# Editing a minibinder against a YdeI/OmpD-associated protein

The starting design was a 71-residue minibinder with three helices. Its target was a bacteriocin-protection protein of the YdeI/OmpD-associated family from Bacteroidota, possibly a single domain of that protein. None of these binders was made or assayed; all structures and binding effects are computed predictions.

Target sequence: MQKMEITRICPESRSAWRQWLAQNSIDKQAVWLVYYKKKSESTTITWNDAVEEALCFGWIDGVRKTIDADTFMQYFCKRKAKSTWSKINKLKVQSLIEQGIFTPAGHKSVEIAKSNGSWSILDDVEELIIPLDLEKEFESRPGSKELFLSLSKSKKKEILQSLVLARRPETRQARIIKMVELIRG

Starting design: MKMTKEEREKVKEVFKEMYEFYKSYPESLSPEERYNSASDNFSNEIQELYDKYDEEEVDEYQDKFLEKLLK

The binder's first helix and the loop after it lay against the target's helical surface around Glu158, Gln161 and Leu165. The second helix ran through the middle of the site, where its Asp40 formed a salt bridge with target Arg79 and hydrogen bonds with Ser86 and Asn89. The third helix met the target's strands around Val63, Arg64 and Thr66, along with Lys37 and Lys38 in a loop.

## Mutant 1

Glu17Tyr, Phe21Asn and Ile46Leu were predicted to be tolerated, with no real change from the start. Binder Tyr17 gave up a hydrogen bond to target Ser154 but lay along Ser154, Lys155 and Glu158. Asn21 lost the ring's packing on target Glu158 and Gln161, while still hydrogen-bonding to the latter. Position 46 had no steady contact either way. Gains and losses may have canceled, and the starting design stayed.

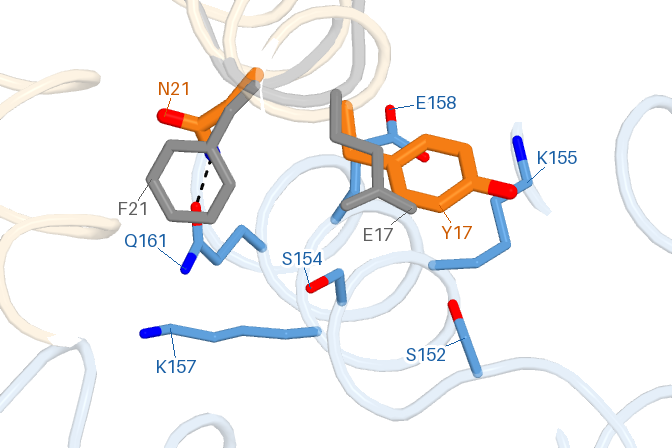
Glu17Tyr and Phe21Asn near target Ser154, Glu158 and Gln161, with old side chains gray, new ones orange and target residues blue. Dashes in these pictures mark polar contacts in a single prediction; the text goes by what most predictions agree on, which may be fewer bonds.

## Mutant 2

Glu20Asp with Phe21Asn was computed to be neutral and was not kept. The shorter Asp20 stopped packing on target Glu158, but its negative charge remained close to that acid. Binder Asn21 again hydrogen-bonded to target Gln161, suggesting that the ring was dispensable in this background.

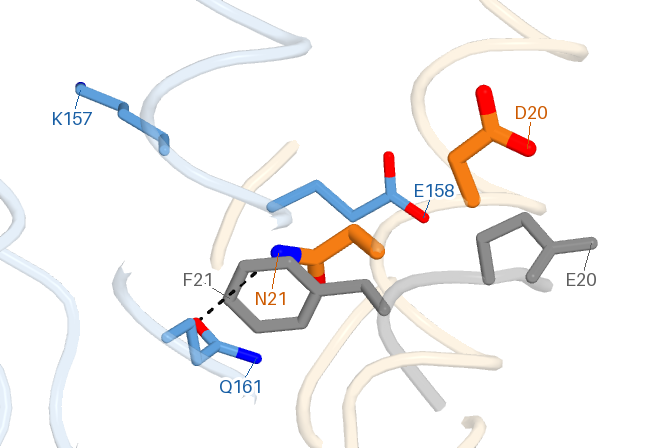
Phe21Asn and Glu20Asp beside target Lys157, Glu158 and Gln161.

## Mutant 3

The combination of Phe21Trp, Glu32Lys and Phe42Arg was computed to be unfavorable. Binder Trp21 extended its packing to target Lys157, and Arg42 found no steady partner. Lys32 lost the salt bridge to target Lys80 and turned to Tyr75, while binder Ser37 lost its bond to the backbone of target Thr84. The charge reversal was a plausible cause, though not an isolated one.

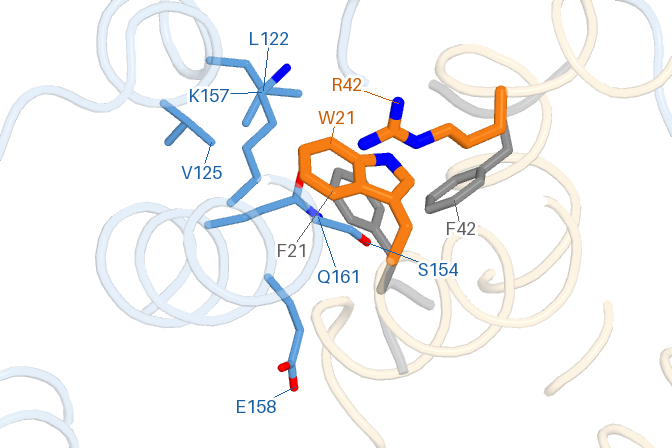
Phe21Trp and Phe42Arg with target Ser154, Lys157, Glu158 and Gln161.

## Mutant 4

Tyr35Trp and Ser43Lys together were predicted to be severely damaging. Binder Tyr35 had packed on target Gly62 and Val63 and hydrogen-bonded to the Val63 backbone, while Ser43 had only grazed Asp61. Larger side chains might have crowded this strand, but the mutant could not be placed reliably, so its contacts offered no explanation.

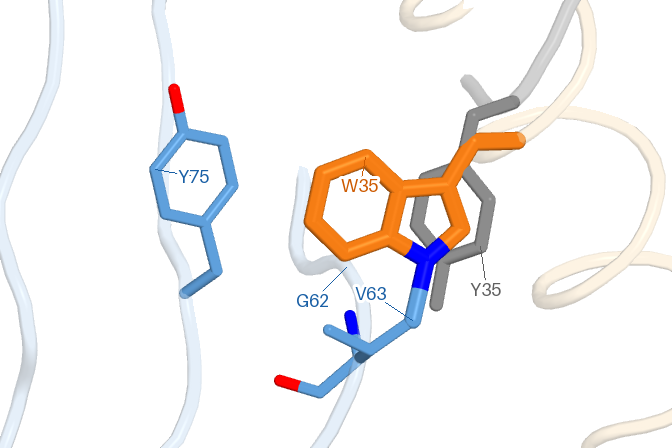
Tyr35Trp near target Gly62, Val63 and Tyr75.

## Mutant 5

Glu33Lys, Asp40Val and Glu55Met were computed to be strongly unfavorable, and again no dependable binding arrangement emerged. The edits removed acids that had faced target Lys80, Arg79 and Arg64, respectively. Binder Asp40 was probably the greatest loss, since a valine side chain can supply neither its salt bridge nor its hydrogen bonds to target Ser86 and Asn89.

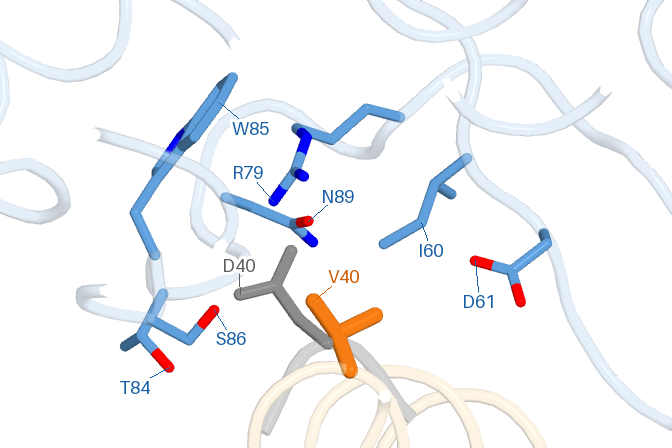
Asp40Val, laid onto the earlier design's pose, among target Arg79, Trp85, Ser86 and Asn89.

## Mutant 6

Pairing Glu32Tyr with Tyr50Phe was predicted to be damaging. Binder Phe50 kept the packing on target Arg64 and the backbone hydrogen bond to Lys38, neither of which evidently needed the hydroxyl. Tyr32, however, made no steady contact where glutamate had paired with target Lys80, making it the likelier source of the decline.

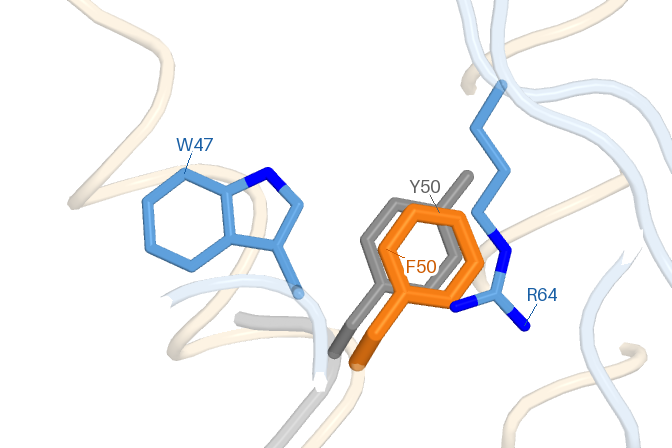
Tyr50Phe beside target Trp47 and Arg64.

## Mutant 7

Ser24Leu and Asn41Gln were predicted to be advantageous, and this mutant became the best design so far. Binder Leu24 exchanged a hydrogen bond to target Gln161 for broader packing across Glu158, Gln161 and Ser162. Gln41 left target Lys157 to pack on Leu122 and hydrogen-bond to Gln161. The longer side chains may have filled the gap to these helices better; even polar residues offer carbon for a leucine to rest on.

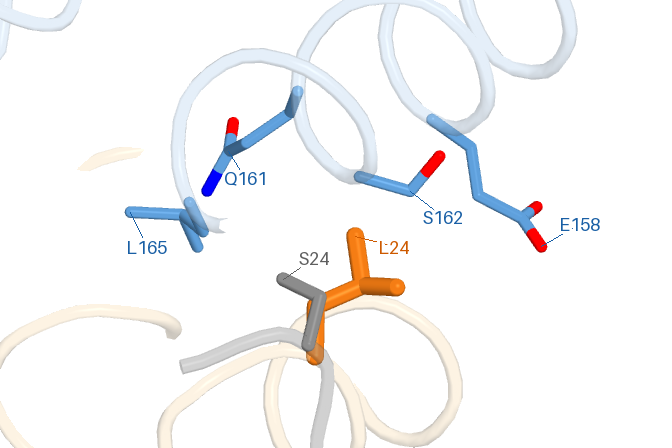
Ser24Leu against target Glu158, Gln161, Ser162 and Leu165.

## Mutant 8

Adding Leu29Met and Asn36Leu was computed to be favorable, and both were carried forward. Binder Leu29 had by then lost steady contact, whereas Met29 reached target Lys82. Asn36 had only brushed its surroundings, but Leu36 packed on target Ile60, Cys77 and Lys80, a largely nonpolar patch when the lysine's carbon chain is included. Binder Glu32 also recovered its salt bridge to target Lys80, which had lapsed. A snugger fit around this loop could explain the gain.

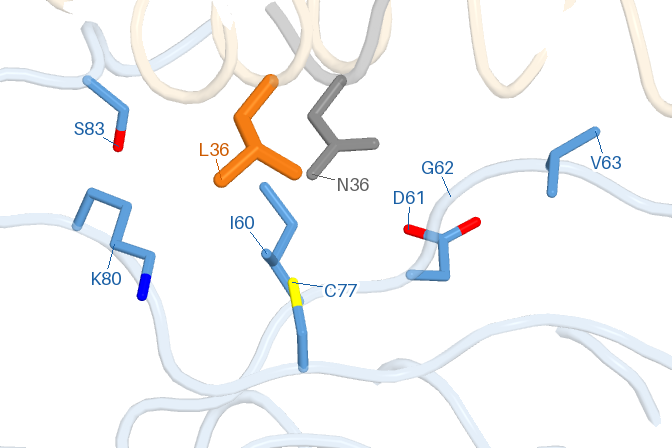
Asn36Leu among target Ile60, Cys77 and Lys80.

## Mutant 9

Tyr35Trp with Leu36Gln was predicted to be tolerated, leaving the best design so far in place. Binder Trp35 packed on target Val63 without tyrosine's hydrogen bond. Gln36 lost Cys77 but still packed on target Ile60 and Lys80, and it hydrogen-bonded to Ser83 and the backbones of Lys78 and Lys80. Well-placed polar bonds could apparently stand in for some nonpolar packing. That tryptophan fitted here cast suspicion on Ser43Lys in mutant 4, although the backgrounds differed.

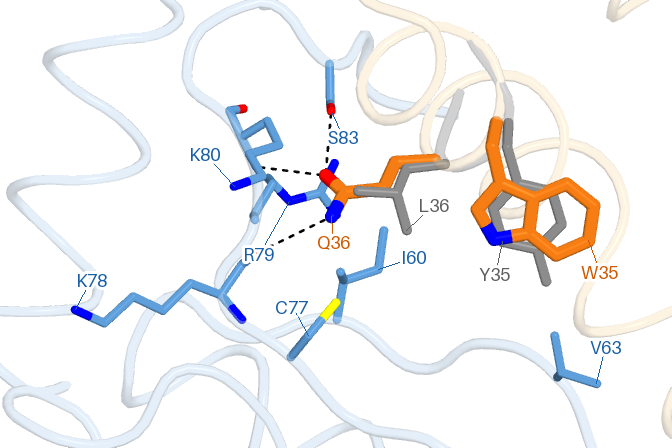
Leu36Gln and Tyr35Trp with target Ile60, Val63, Lys78, Lys80 and Ser83.

## Mutant 10

Tyr25His, Asn44His and Asp59Met were computed to be favorable and gave a new best design so far. Binder His25 kept target Leu165 but lost tyrosine's bonds to Thr84 and Gln161, while Phe21 and Leu24 also came to rest on Leu165. His44 retained asparagine's packing on target Trp47 and Ile88, and both packed on and hydrogen-bonded to Lys92. Met59 traded hydrogen bonds with target Thr66 for packing across Arg64, Lys65, Thr66 and Phe72. Wider packing probably outweighed the lost bonds, though no single edit could be credited.

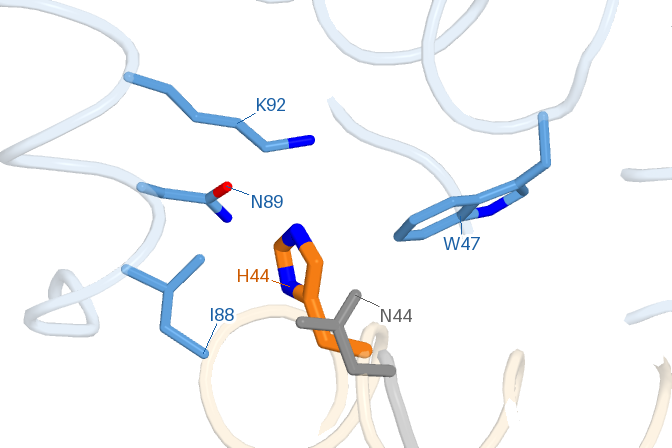
Asn44His beside target Trp47, Ile88 and Lys92.

## Mutant 11

The prediction for Phe21Tyr and Gln62His was that they were damaging. Binder Tyr21 gained a hydrogen bond to target Thr84 but left Leu122. His62 hardly reached target Arg64, whereas glutamine had packed on Val63 and Arg64 and bonded to the Arg64 backbone. Binder Met59 also slipped off target Lys65 and Thr66, suggesting that the third helix had loosened.

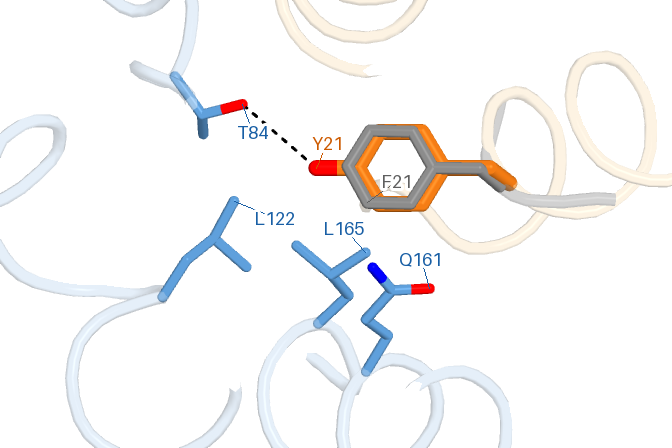
Phe21Tyr with target Thr84, Leu122, Gln161 and Leu165.

## Mutant 12

Tyr35Met, His44Val and Glu55Ile were together computed to be unfavorable. Binder Met35 scarcely met target Val63 and lacked tyrosine's backbone bond. Val44 kept only target Ile88, losing Trp47 and Lys92, and Ile55 still packed on Lys37 and Phe72 but lost the salt bridge and hydrogen bond to Lys38. These nonpolar replacements apparently surrendered polar bonds without adding packing in return.

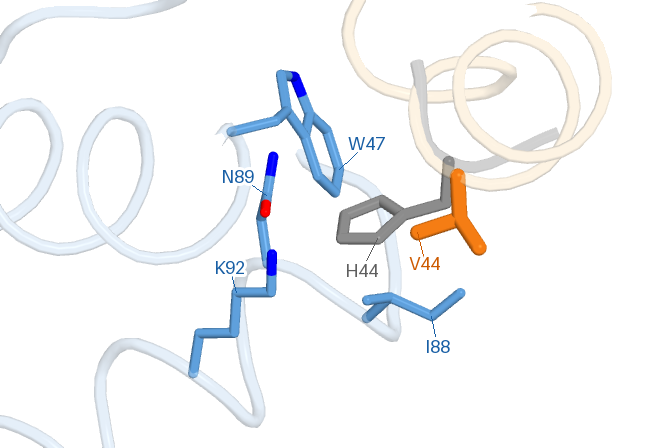
His44Val near target Trp47, Ile88 and Lys92.

## Mutant 13

Introducing Glu32Lys and Gln62Tyr was predicted to be damaging. Binder Lys32 still lay on target Lys80, but like charges now stood where a salt bridge had been. Tyr62 preserved the bond to the target's Arg64 backbone and lost the packing on Val63. Repulsion may have contributed, as may the hydrogen bonds lost at binder Tyr35 and His44.

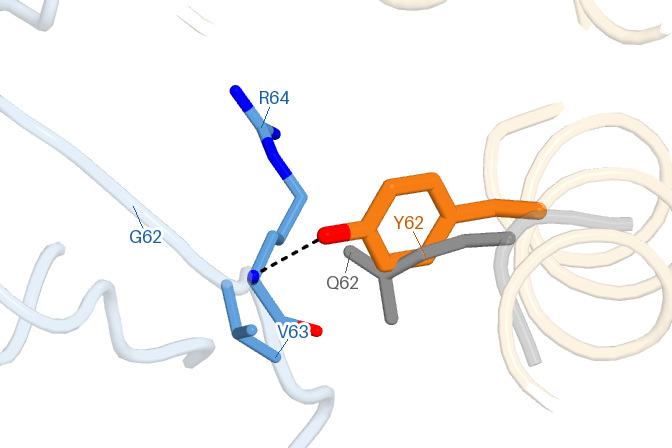
Gln62Tyr along target Gly62, Val63 and Arg64.

## Mutant 14

Glu20Asp, Pro26Tyr and Glu32Met were computed to be unfavorable. Binder Asp20 remained near the like charge of target Glu158, and Tyr26 packed on Leu165 where proline had touched Arg167. Met32 kept the packing on target Lys80 without the salt bridge. Every replacement of binder Glu32 had now come in a poorer mutant, suggesting that its charge mattered, although it was never changed alone.

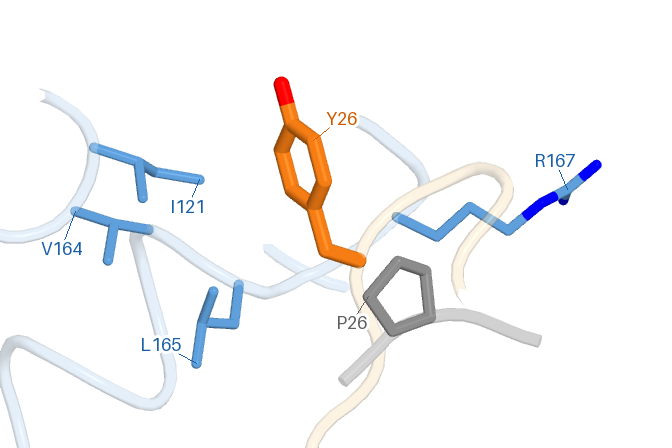
Pro26Tyr near target Leu165 and Arg167.

## Mutant 15

His25Thr, Asp40Asn and Gln41Glu were predicted to be severely damaging. Binder Thr25 lost target Leu165, and Glu41, replacing a glutamine by then in only faint contact, put a negative charge near target Glu126. Asn40 kept a hydrogen bond to target Asn89 and found the Thr84 backbone, but lost the Arg79 salt bridge and the bonds to Ser86. The whole binder shifted. Together with mutant 5, this suggested that position 40 needed the charge as well as the shape of aspartate.

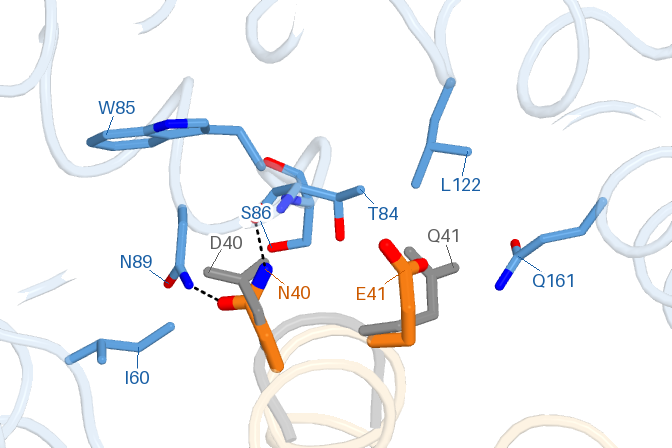
Asp40Asn and Gln41Glu with target Thr84, Ser86, Asn89 and Leu122.

## Mutant 16

His44Ser with Tyr50Gln was computed to be unfavorable. Binder Ser44 touched target Trp47 but no longer reached Ile88 or Lys92. Gln50 kept its backbone bond to target Lys38 and replaced ring packing on Arg64 with a hydrogen bond. New bonds from binder Ser43 to target Asp61 and Arg64 evidently did not make up for the lost packing.

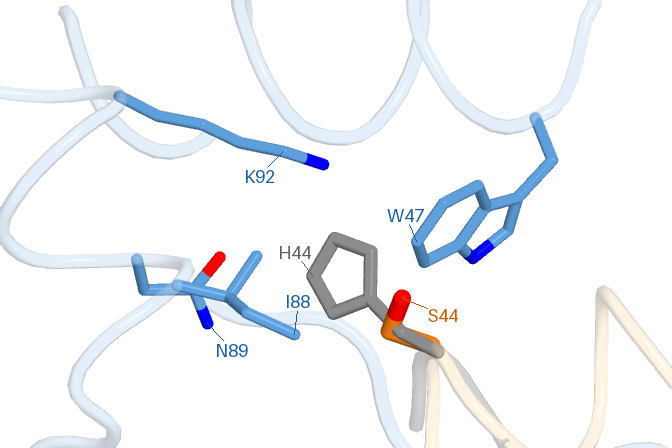
His44Ser beside target Trp47, Ile88 and Lys92.

## The final design

Mutant 10 was the best overall, with a confidently modeled interface and far better predicted binding than the start. It carried Ser24Leu, Tyr25His, Leu29Met, Asn36Leu, Asn41Gln, Asn44His and Asp59Met, although Met29 and Gln41 made no steady target contact in this last structure.

Final sequence: MKMTKEEREKVKEVFKEMYEFYKLHPESMSPEERYLSASDQFSHEIQELYDKYDEEEVMEYQDKFLEKLLK

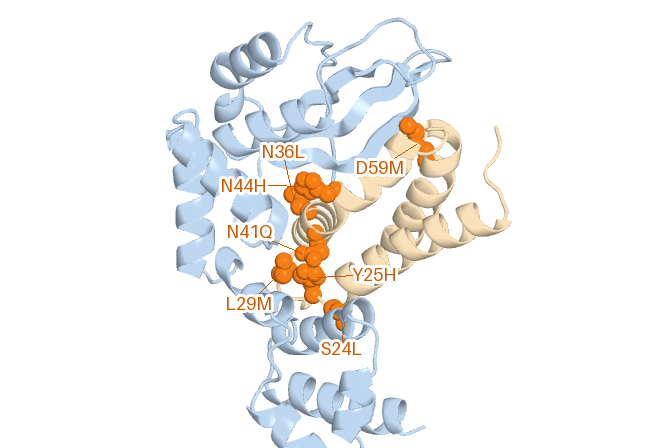
The whole final complex, with the target pale blue, the binder pale orange and side chains that differ from the start as orange spheres.

## What this target wants from a binder

The predictions favored a charged, hydrogen-bonded center surrounded by close packing, though edits always came in groups and each assignment remains an inference. The center was binder Asp40, held by target Arg79, Ser86 and Asn89. Acids at binder positions 32 and 55 suited target Lys80 and Lys38.

Around these, the favored binder had leucine at 24 against target Gln161, Ser162 and Leu165, and leucine or glutamine at 36 beside Ile60. It had histidine at 44 spanning target Trp47, Ile88 and Lys92, and methionine at 59 across the strands. Aromatic rings at binder positions 35 and 50, with glutamine at 62, covered target Val63 and Arg64.

The predictions argued against neutralizing or reversing the binder's paired acids, adding an acid near target Glu126, shrinking binder residue 44 and, less certainly, placing lysine at 43. Hydrophobicity alone was not enough: nonpolar side chains appeared in improved designs where they covered more of the target, and in poorer ones where they displaced a salt bridge.